Mutations in a minibinder designed against Rickettsia prowazekii RP549

The binder covers a largely hydrophobic surface of RP549, an uncharacterized protein from Rickettsia prowazekii. This surface runs along the target's N-terminal helix and extends onto neighboring helices and loops, including those near the C-terminus. All structures and binding effects described here are computed, and none has been measured.

Target sequence: MKEKNILFFFSFLINYLDNLSKNFCFRDYISFELNLLAETGYKLDLTKCCVSHVTTDLTYVSPKSARALSYKVGKPYRDKLLILPKFLLAKDSEITLEEKKQALTLTNYFFNRYLFHNNRQVKAREEFIEYITNI

Starting binder sequence: MKKLLKELAEIMKKMLEAEEPLEPKEYRKELLKIFEIAFKIGKILVKLKELSKTDEYYRKVYKEAKKEVKEFMKEIEKLIKKKKKKLKKQ

Backbone model:
């Protein structure tokens, strides 16, 4: 186990608490979870479609590769893909309830796969997410 | 809130000051404890912020909670800096 990883985890946890003690924002929370995944080696690549390389109309995320797919490329496989919530692509957009659910589905998948090994879940995270989704 | 922050700080300090790396199983166990406590604190903070919007009592409680988080952050940042310095000497 590498001590450098512990320093990154602790720094990110401090930032989580700092952000919440100032101004809570759902976008900031999702960014926190995505950054934590990135620092642990599981960075989602949402900049372009991983098949066609287009940068527009990014609609899905492959659970296998953690990379974005355009609507055209991903539509035939949509039952096997995660939804890329639009607010992640446009900074100052309003966030709908459906987009909140899409974002949490996305981060839950990768958290459970990579950070919460052995199907273990952090109950307090589930309670936190439930609370912030319903306010 | 103060109790949870103290517990979190104690675990983080123990892991940062350890002379030897924890075994992988024990490391994961301690990290999960840290996430549990951090998310509990996070829920309290969001809840207090929401309540403080319409209630002066909770505005005061929220202000104190933010102060406690700041003190916790300063303590942990010092330990992280100390650990980084120690690792550079190796």
């Amino acid at each position: 186990m590498k001590e450098k990883n512990i320093l990154f985890f602790f720094s990110f946890l401090i930032n989580y608490l700092d952000n919440l003690s100032k101004n809570f924002c759902f976008r900031d929370y999702i960014s926190f979870e995505l950054n934590l995944l990135a620092e642990t080696g599981y960075k989602l690549d949402l900049t372009k479609c991983c098949v066609s390389h287009v940068t527009t109309d990014l609609t899905y995320v492959s659970p296998k590769s953690a990379r974005a797919l355009s609507y055209k490329v991903g539509k035939p496989y949509r039952d096997k893909l995660l939804i890329l919530p639009k607010f992640l692509l446009a900074k100052d957009s309003e966030i709908t309830l459906e987009e909140k659910k899409q974002a949490l589905t996305l981060t839950n998948y990768f958290f459970n796969r990579y950070l919460f090994h052995n199907n273990r879940q952090v109950k307090a995270r589930e309670e936190f997410i439930e609370y912030i989704t319903n306010i | 809130m103060k109790k949870l922050l103290k517990e979190l700080a104690e675990i983080m300090k123990k892991m940062l000051e350890a002379e030897e790396p924890l075994e992988p199983k024990e490391y994961r166990k301690e990290l999960l404890k840290i996430f549990e406590i951090a998310f509990k604190i996070g829920k309290i903070l969001v809840k207090l912020k929401e309540l403080s919007k319409t209630d002066e009592y909770y505005r005061k409680v929220y202000k104190e909670a933010k102060k406690e988080v700041k003190e916790f952050m300063k303590e942990i940042e010092k330990l992280i800096k100390k650990k980084k310095k120690k690792l550079k000497k190796q």

The binder has 90 residues and meets the target with three helices. Each variant is made from and compared with the parent, the best design so far. Its mutations carry forward only if it becomes the new parent.

L32V shortens a helix 2 leucine that touches target Phe116 and Arg120. Predicted affinity increases slightly, and the variant becomes the parent. Valine keeps only the Phe116 contact, while binder Met12 and Ala38 reach target Leu13, perhaps because the helices settle a little closer.

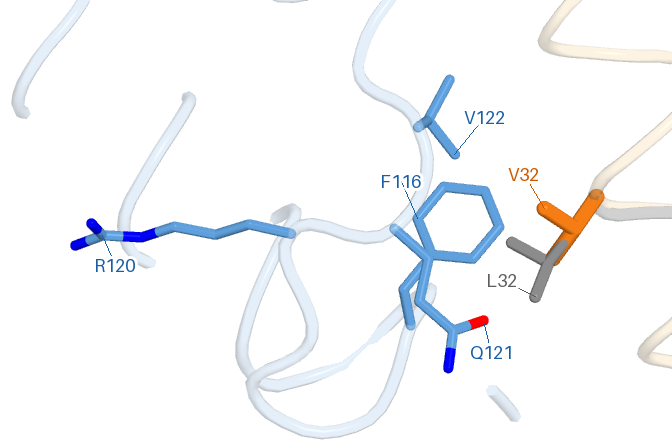
L32V beside target Phe116 and Arg120, with the old side chain in gray, the new one in orange and target residues in blue. Here and below, any dashes link polar atoms that lie close in one sampled model; the text goes by what most predictions agree on, which may be fewer bonds.

Y27M, K47V and F72Y replace residues that contact target Ile6, Tyr131 and Leu17, respectively. Predicted binding is about the same. Met27 and Val47 retain their partners, and Met27 adds target Met1, which may offset the absence of a steady contact from Tyr72.

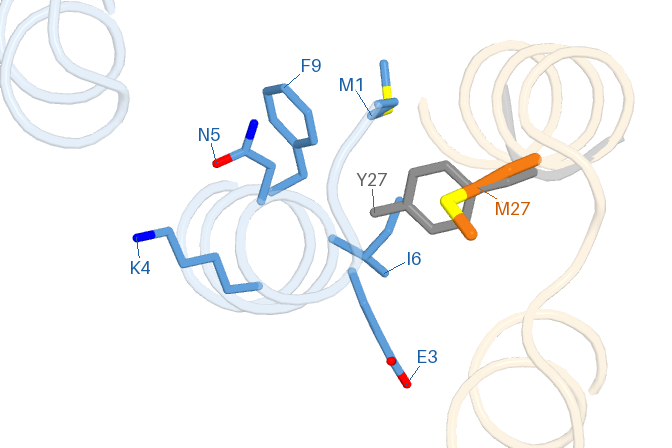
Y27M near target Met1, Ile6 and Phe9.

M15F puts a ring in place of the helix 1 methionine lying against target Ile6 and Phe10. Predicted affinity holds steady. Phenylalanine touches the same pair, suggesting that either hydrophobic side chain suits this patch.

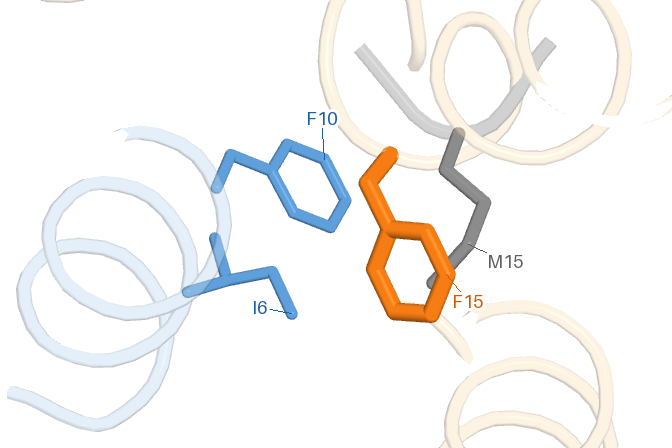
M15F beside target Ile6 and Phe10.

E50R reverses the charge of a helix 2 residue next to target Ile135. It is expected neither to help nor to hurt. Arginine keeps that contact, and neither side chain forms a salt bridge with the target.

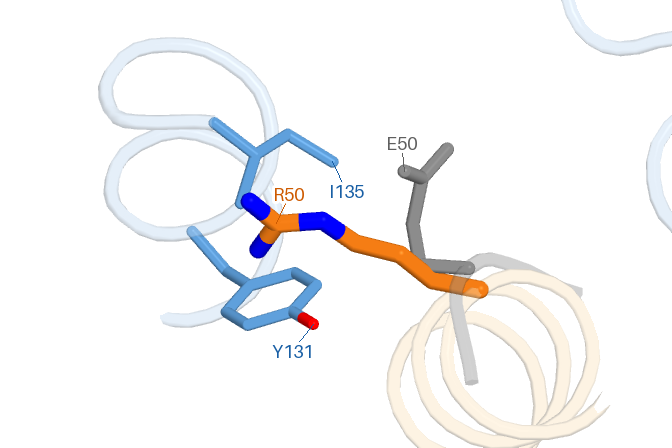
E50R near target Tyr131 and Ile135.

K83W replaces a helix 3 lysine that rests against target Leu7. There is no clear predicted change. Tryptophan only grazes Leu7, so its large ring probably buries little extra surface.

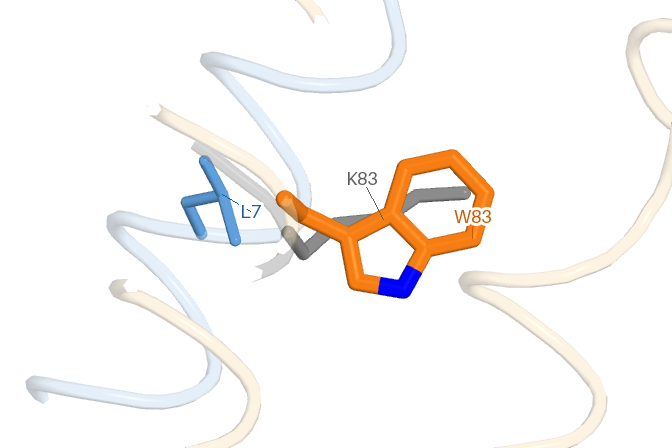
K83W beside target Leu7.

L31F, E36Y and E50K alter helix 2. Binder Leu31 touches target Phe9 and Glu50 touches target Ile135, while Glu36 contacts target Val122 and hydrogen-bonds to the backbone of Lys123 and Ala124. Predicted binding is weaker. Phe31 reaches further across the target, but Tyr36 loses the backbone bonds and Lys50 has no lasting partner. The lost bonds are a plausible cause, though their effect is not isolated.

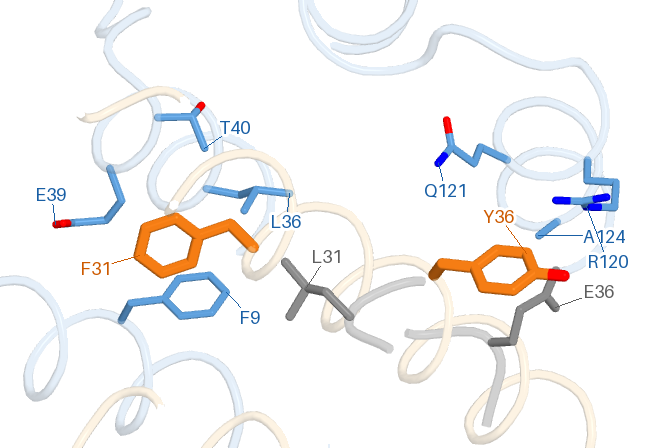
E36Y and L31F among target Phe9, Leu36, Gln121 and Ala124.

R28Y, K47Y and I80Q replace an arginine with no steady partner, a lysine on target Tyr131 and an isoleucine on target Leu7 and Phe10. Predicted affinity is essentially unchanged. Tyr28 meets target His117 and Arg120, Tyr47 stays on Tyr131, and Gln80 hydrogen-bonds to target Ser11 and the Leu7 backbone. These additions may just balance the lost packing against Phe10.

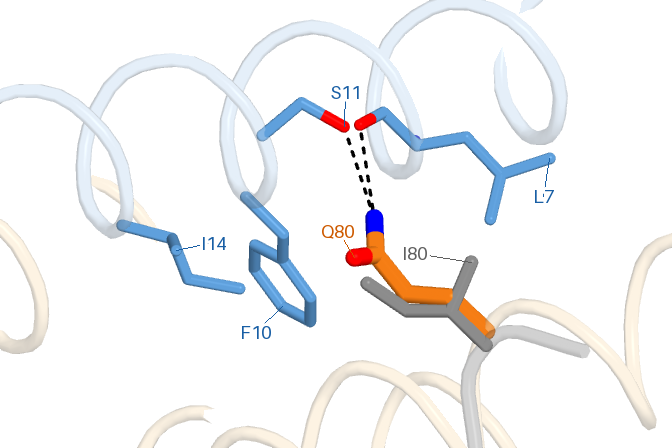
I80Q near target Leu7, Phe10 and Ser11.

E36Q, E50I and M73V change the backbone-bonding glutamate, the glutamate beside target Ile135 and a methionine on target Ile14 and Asp18. The result is a large predicted loss. Gln36 bonds to the backbone of target Gln121 instead of Lys123 and Ala124, Ile50 makes only glancing contact, and Val73 keeps its partners. A carboxylate accepts hydrogen bonds from backbone NH groups especially well, which may explain why both variants lacking Glu36 fare poorly, although both also alter position 50.

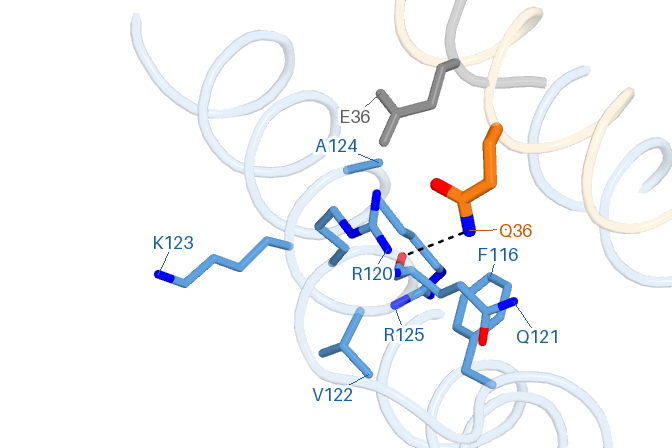
E36Q beside target Gln121, Lys123 and Ala124.

L16Y, K43D and K84L affect one residue in each helix: the first touches target Phe10, the second Phe128 and Tyr131, and the third Leu7. Predicted affinity decreases. The binder shifts on the target, and although its Tyr16 and Leu84 keep their partners, Asp43 leaves the aromatic rings and lies near target Glu127. Repulsion between the two acids may contribute.

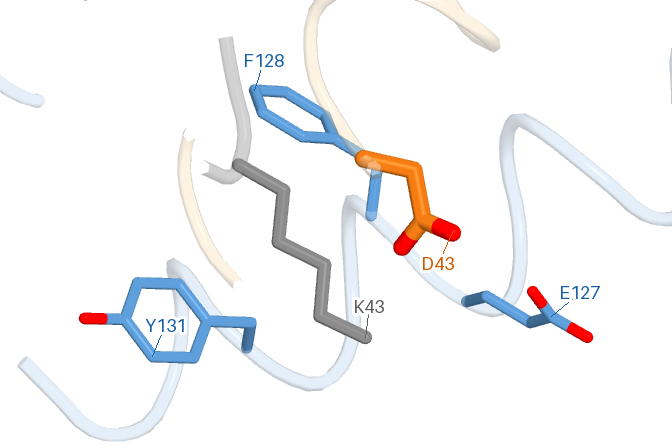
K43D near target Glu127, Phe128 and Tyr131.

L45Y enlarges a helix 2 leucine in light contact with target Leu17, Leu20 and Ser21. The mutation is expected to hurt. Tyrosine lies more firmly against Leu20 and Ser21, but binder Phe35 loses target Phe9 and Leu13, suggesting that the added bulk disturbs packing elsewhere.

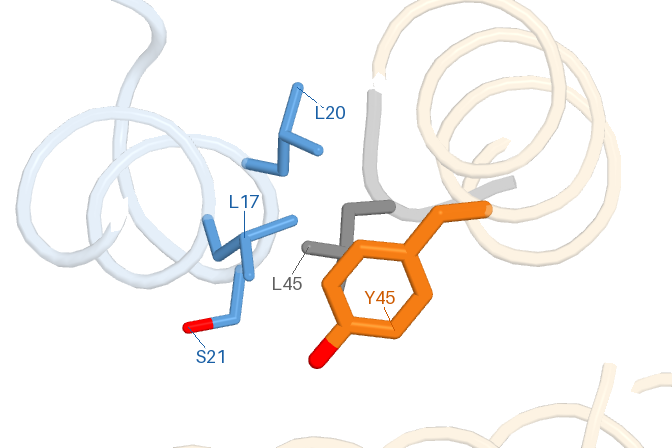
L45Y beside target Leu17, Leu20 and Ser21.

K70D reverses the charge of a helix 3 lysine that has no persistent target contact. Predicted binding stays level. Aspartate only brushes target Ser21, consistent with a peripheral position.

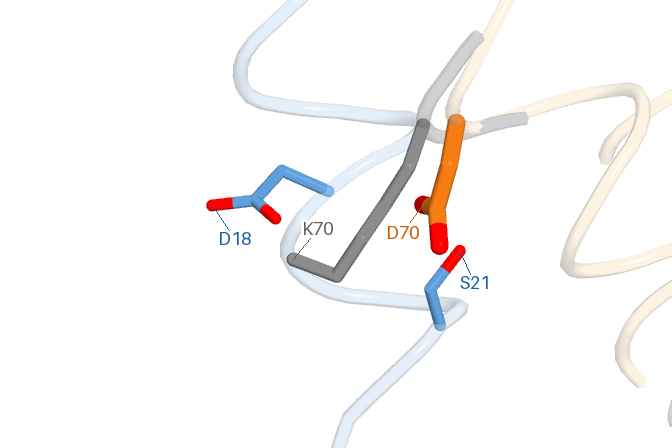
K70D near target Asp18 and Ser21.

M15F, V32L and A38V alter the methionine on target Ile6 and Phe10, the valine on target Phe116 and the alanine on target Leu13. Predicted binding is stronger, and this variant becomes the parent, undoing L32V. Phe15 keeps its partners, Leu32 meets target Leu115 and Gln121, and Val38 reaches target Tyr16 and Phe32 as well as Leu13. Fuller hydrophobic packing at position 38 is a possible explanation, since neither Phe15 nor Leu32 offers an advantage in the earlier comparisons, but A38V is not tested alone.

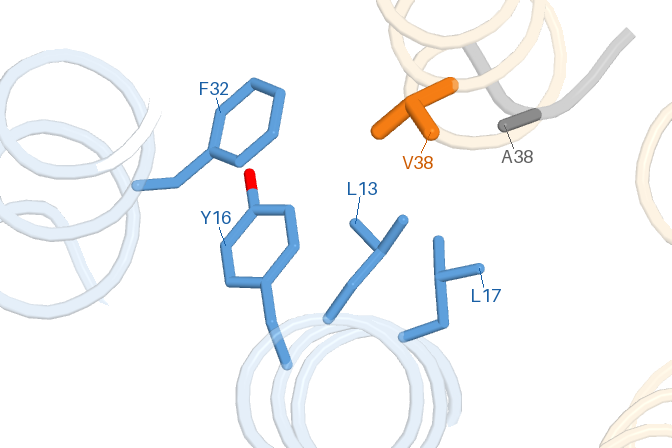
A38V among target Leu13, Tyr16 and Phe32.

V38L, K47L and K83H replace that valine, the lysine on target Tyr131 and a lysine that now touches target Leu7 and forms a salt bridge with Glu3. Predicted affinity changes little. Leu38 contacts target Leu17 and Phe32, Leu47 keeps Tyr131, and His83 keeps only Leu7. The salt bridge appears dispensable in this combination.

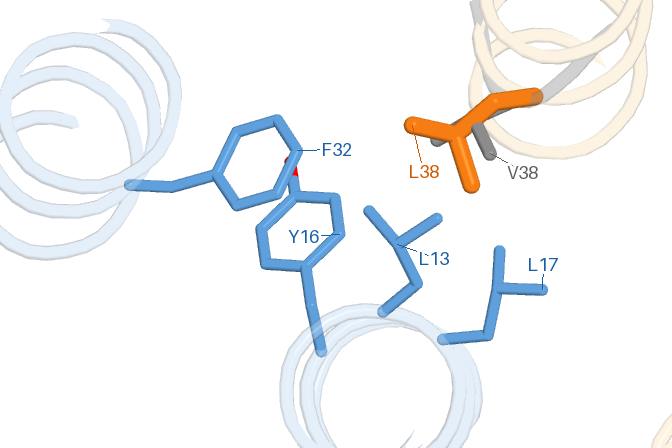
V38L among target Leu13, Leu17 and Phe32.

F39N, K47D and K83Y change the same two lysines and a phenylalanine surrounded by target Tyr29, Phe32, Glu33, Ala124, Arg125 and Phe128. There is a slight predicted gain, making this the new parent. Asn39 hydrogen-bonds to Tyr29 and still touches Ala124, Arg125 and Phe128. Asp47 hydrogen-bonds to target Tyr131, and Tyr83 rests on target Leu7. Bonds to the tyrosine hydroxyls may make up for the lost ring, but no single mutation can be credited.

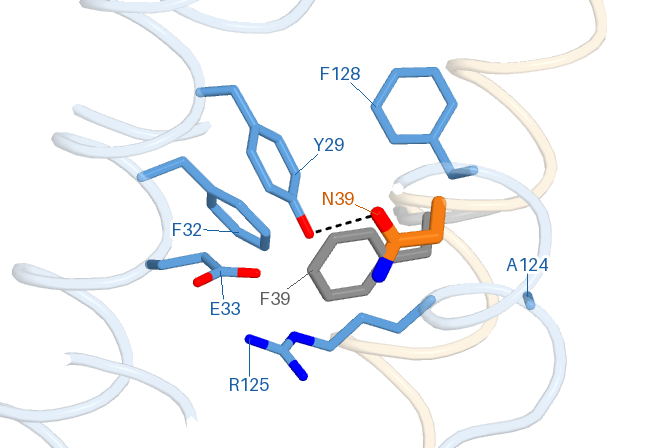
F39N among target Tyr29, Ala124, Arg125 and Phe128.

R28L replaces an arginine that now touches target Leu115 and His117 and hydrogen-bonds to the Leu115 backbone. Predicted binding is comparable to the parent's. Leucine lies against target Thr40, Leu115 and Arg120, apparently an even exchange of a polar bond for packing.

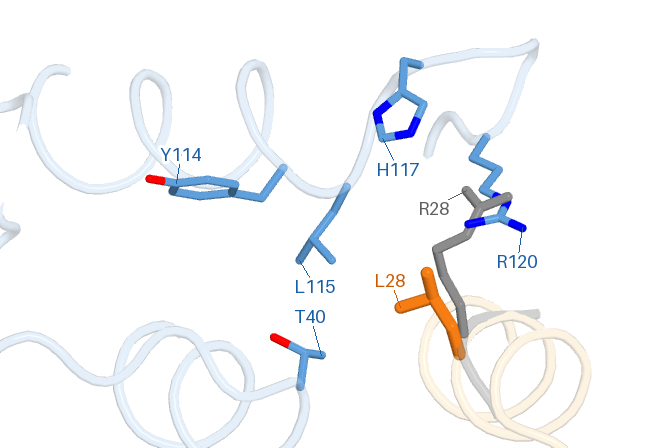
R28L near target Thr40, Leu115, His117 and Arg120.

V38T, D47K and K49R alter the valine on target Leu13, Tyr16 and Phe32, the aspartate bonded to target Tyr131, and a lysine bonded to target Asn23 and the Lys22 backbone. The predicted effect is neutral. Thr38 keeps valine's contacts, probably through its similar shape, and Arg49 keeps the backbone bond. Lys47 touches Tyr131 without a hydrogen bond, suggesting that this bond is not essential.

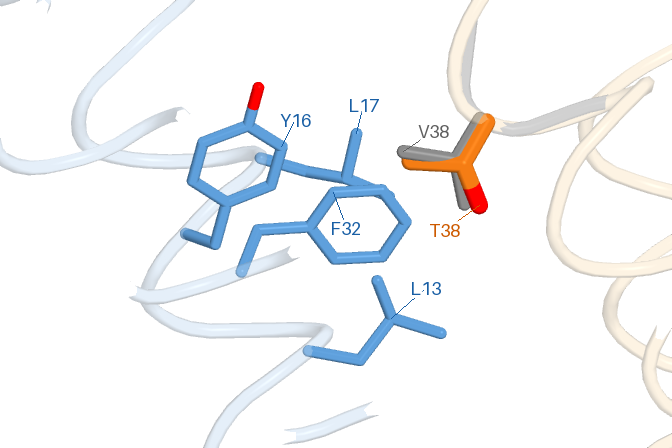
V38T among target Leu13, Tyr16 and Phe32.

M12F replaces a helix 1 methionine touching target Phe10 and Leu13. Predicted affinity remains similar. The ring keeps Phe10 and trades Leu13 for target Leu7, probably moving hydrophobic contact without adding much.

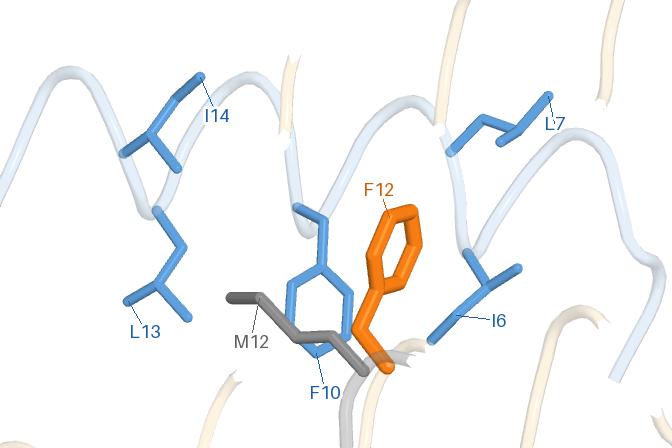
M12F near target Leu7, Phe10 and Leu13.

Y27Q, K49R and Y83R change a tyrosine that touches target Lys2 and bonds to Glu39, the lysine bonded to target Lys22 and Asn23, and the tyrosine on target Leu7. No appreciable gain or loss is predicted. Gln27 bonds to the Glu39 backbone, Arg49 keeps the bond to Lys22, and Arg83 forms a salt bridge with target Glu3. Competition from water may limit the value of such polar exchanges.

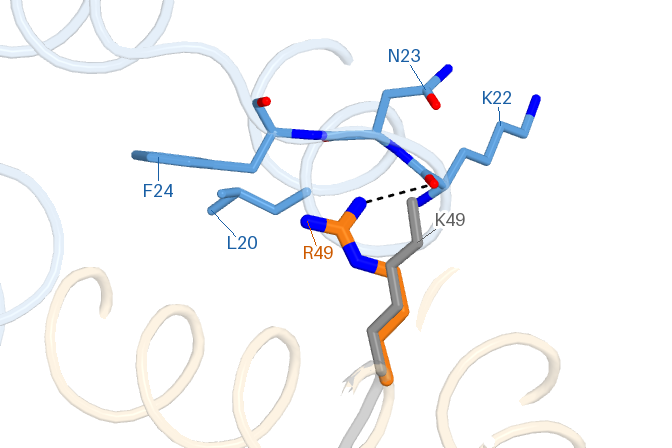
K49R beside target Lys22 and Asn23.

M73Y replaces the helix 3 methionine on target Ile14 and Asp18. Predicted binding is much as before. Tyrosine retains both partners and hydrogen-bonds to target Asn15, a gain possibly offset as binder Glu77 loses target Ile14 and binder Ile80 loses target Leu7.

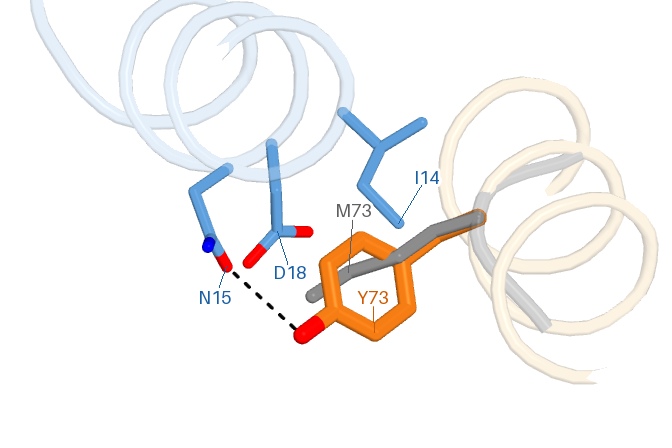
M73Y beside target Ile14, Asn15 and Asp18.

The best design overall is the variant that introduces F39N, K47D and K83Y, which also inherits M15F and A38V. Its predicted binding is far stronger than that of the starting design, and its interface is modelled with confidence.

Final binder sequence: MKKLLKELAEIMKKFLEAEEPLEPKEYRKELLKIFEIVNKIGKILVDLKELSKTDEYYRKVYKEAKKEVKEFMKEIEKLIKKYKKKLKKQ

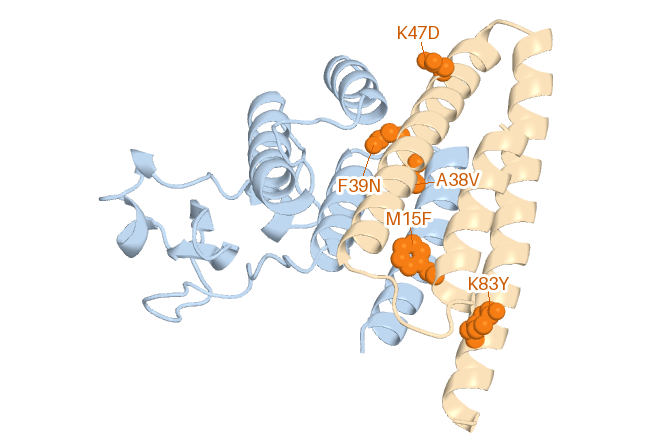
The final complex, with the target in pale blue, the binder in pale orange and side chains that differ from the start as orange spheres.

The predictions favor an interface centered on binder helix 2. Its Leu31, Leu32 and Phe35 cover a hydrophobic patch that includes target Leu36, Phe111, Leu115 and Phe116. Position 38 suits a medium-sized branched side chain near target Phe32, whether valine, threonine or leucine, while position 39 accepts an asparagine bonded to target Tyr29. Hydrophobic residues at binder positions 12, 15, 16, 69, 73 and 76 cover the target's N-terminal helix from Ile6 to Leu17, with no clear benefit from rings introduced singly at 12, 15 or 73. Binder positions 28, 47 and 83 tolerate varied chemistry.

The predictions also favor keeping binder Glu36 against the backbone of target Lys123 and Ala124, and avoiding an acid at binder position 43 near target Glu127, although both inferences rest on combined mutations. At binder position 45, where the evidence comes from a single mutation, they favor keeping leucine and avoiding the bulkier tyrosine.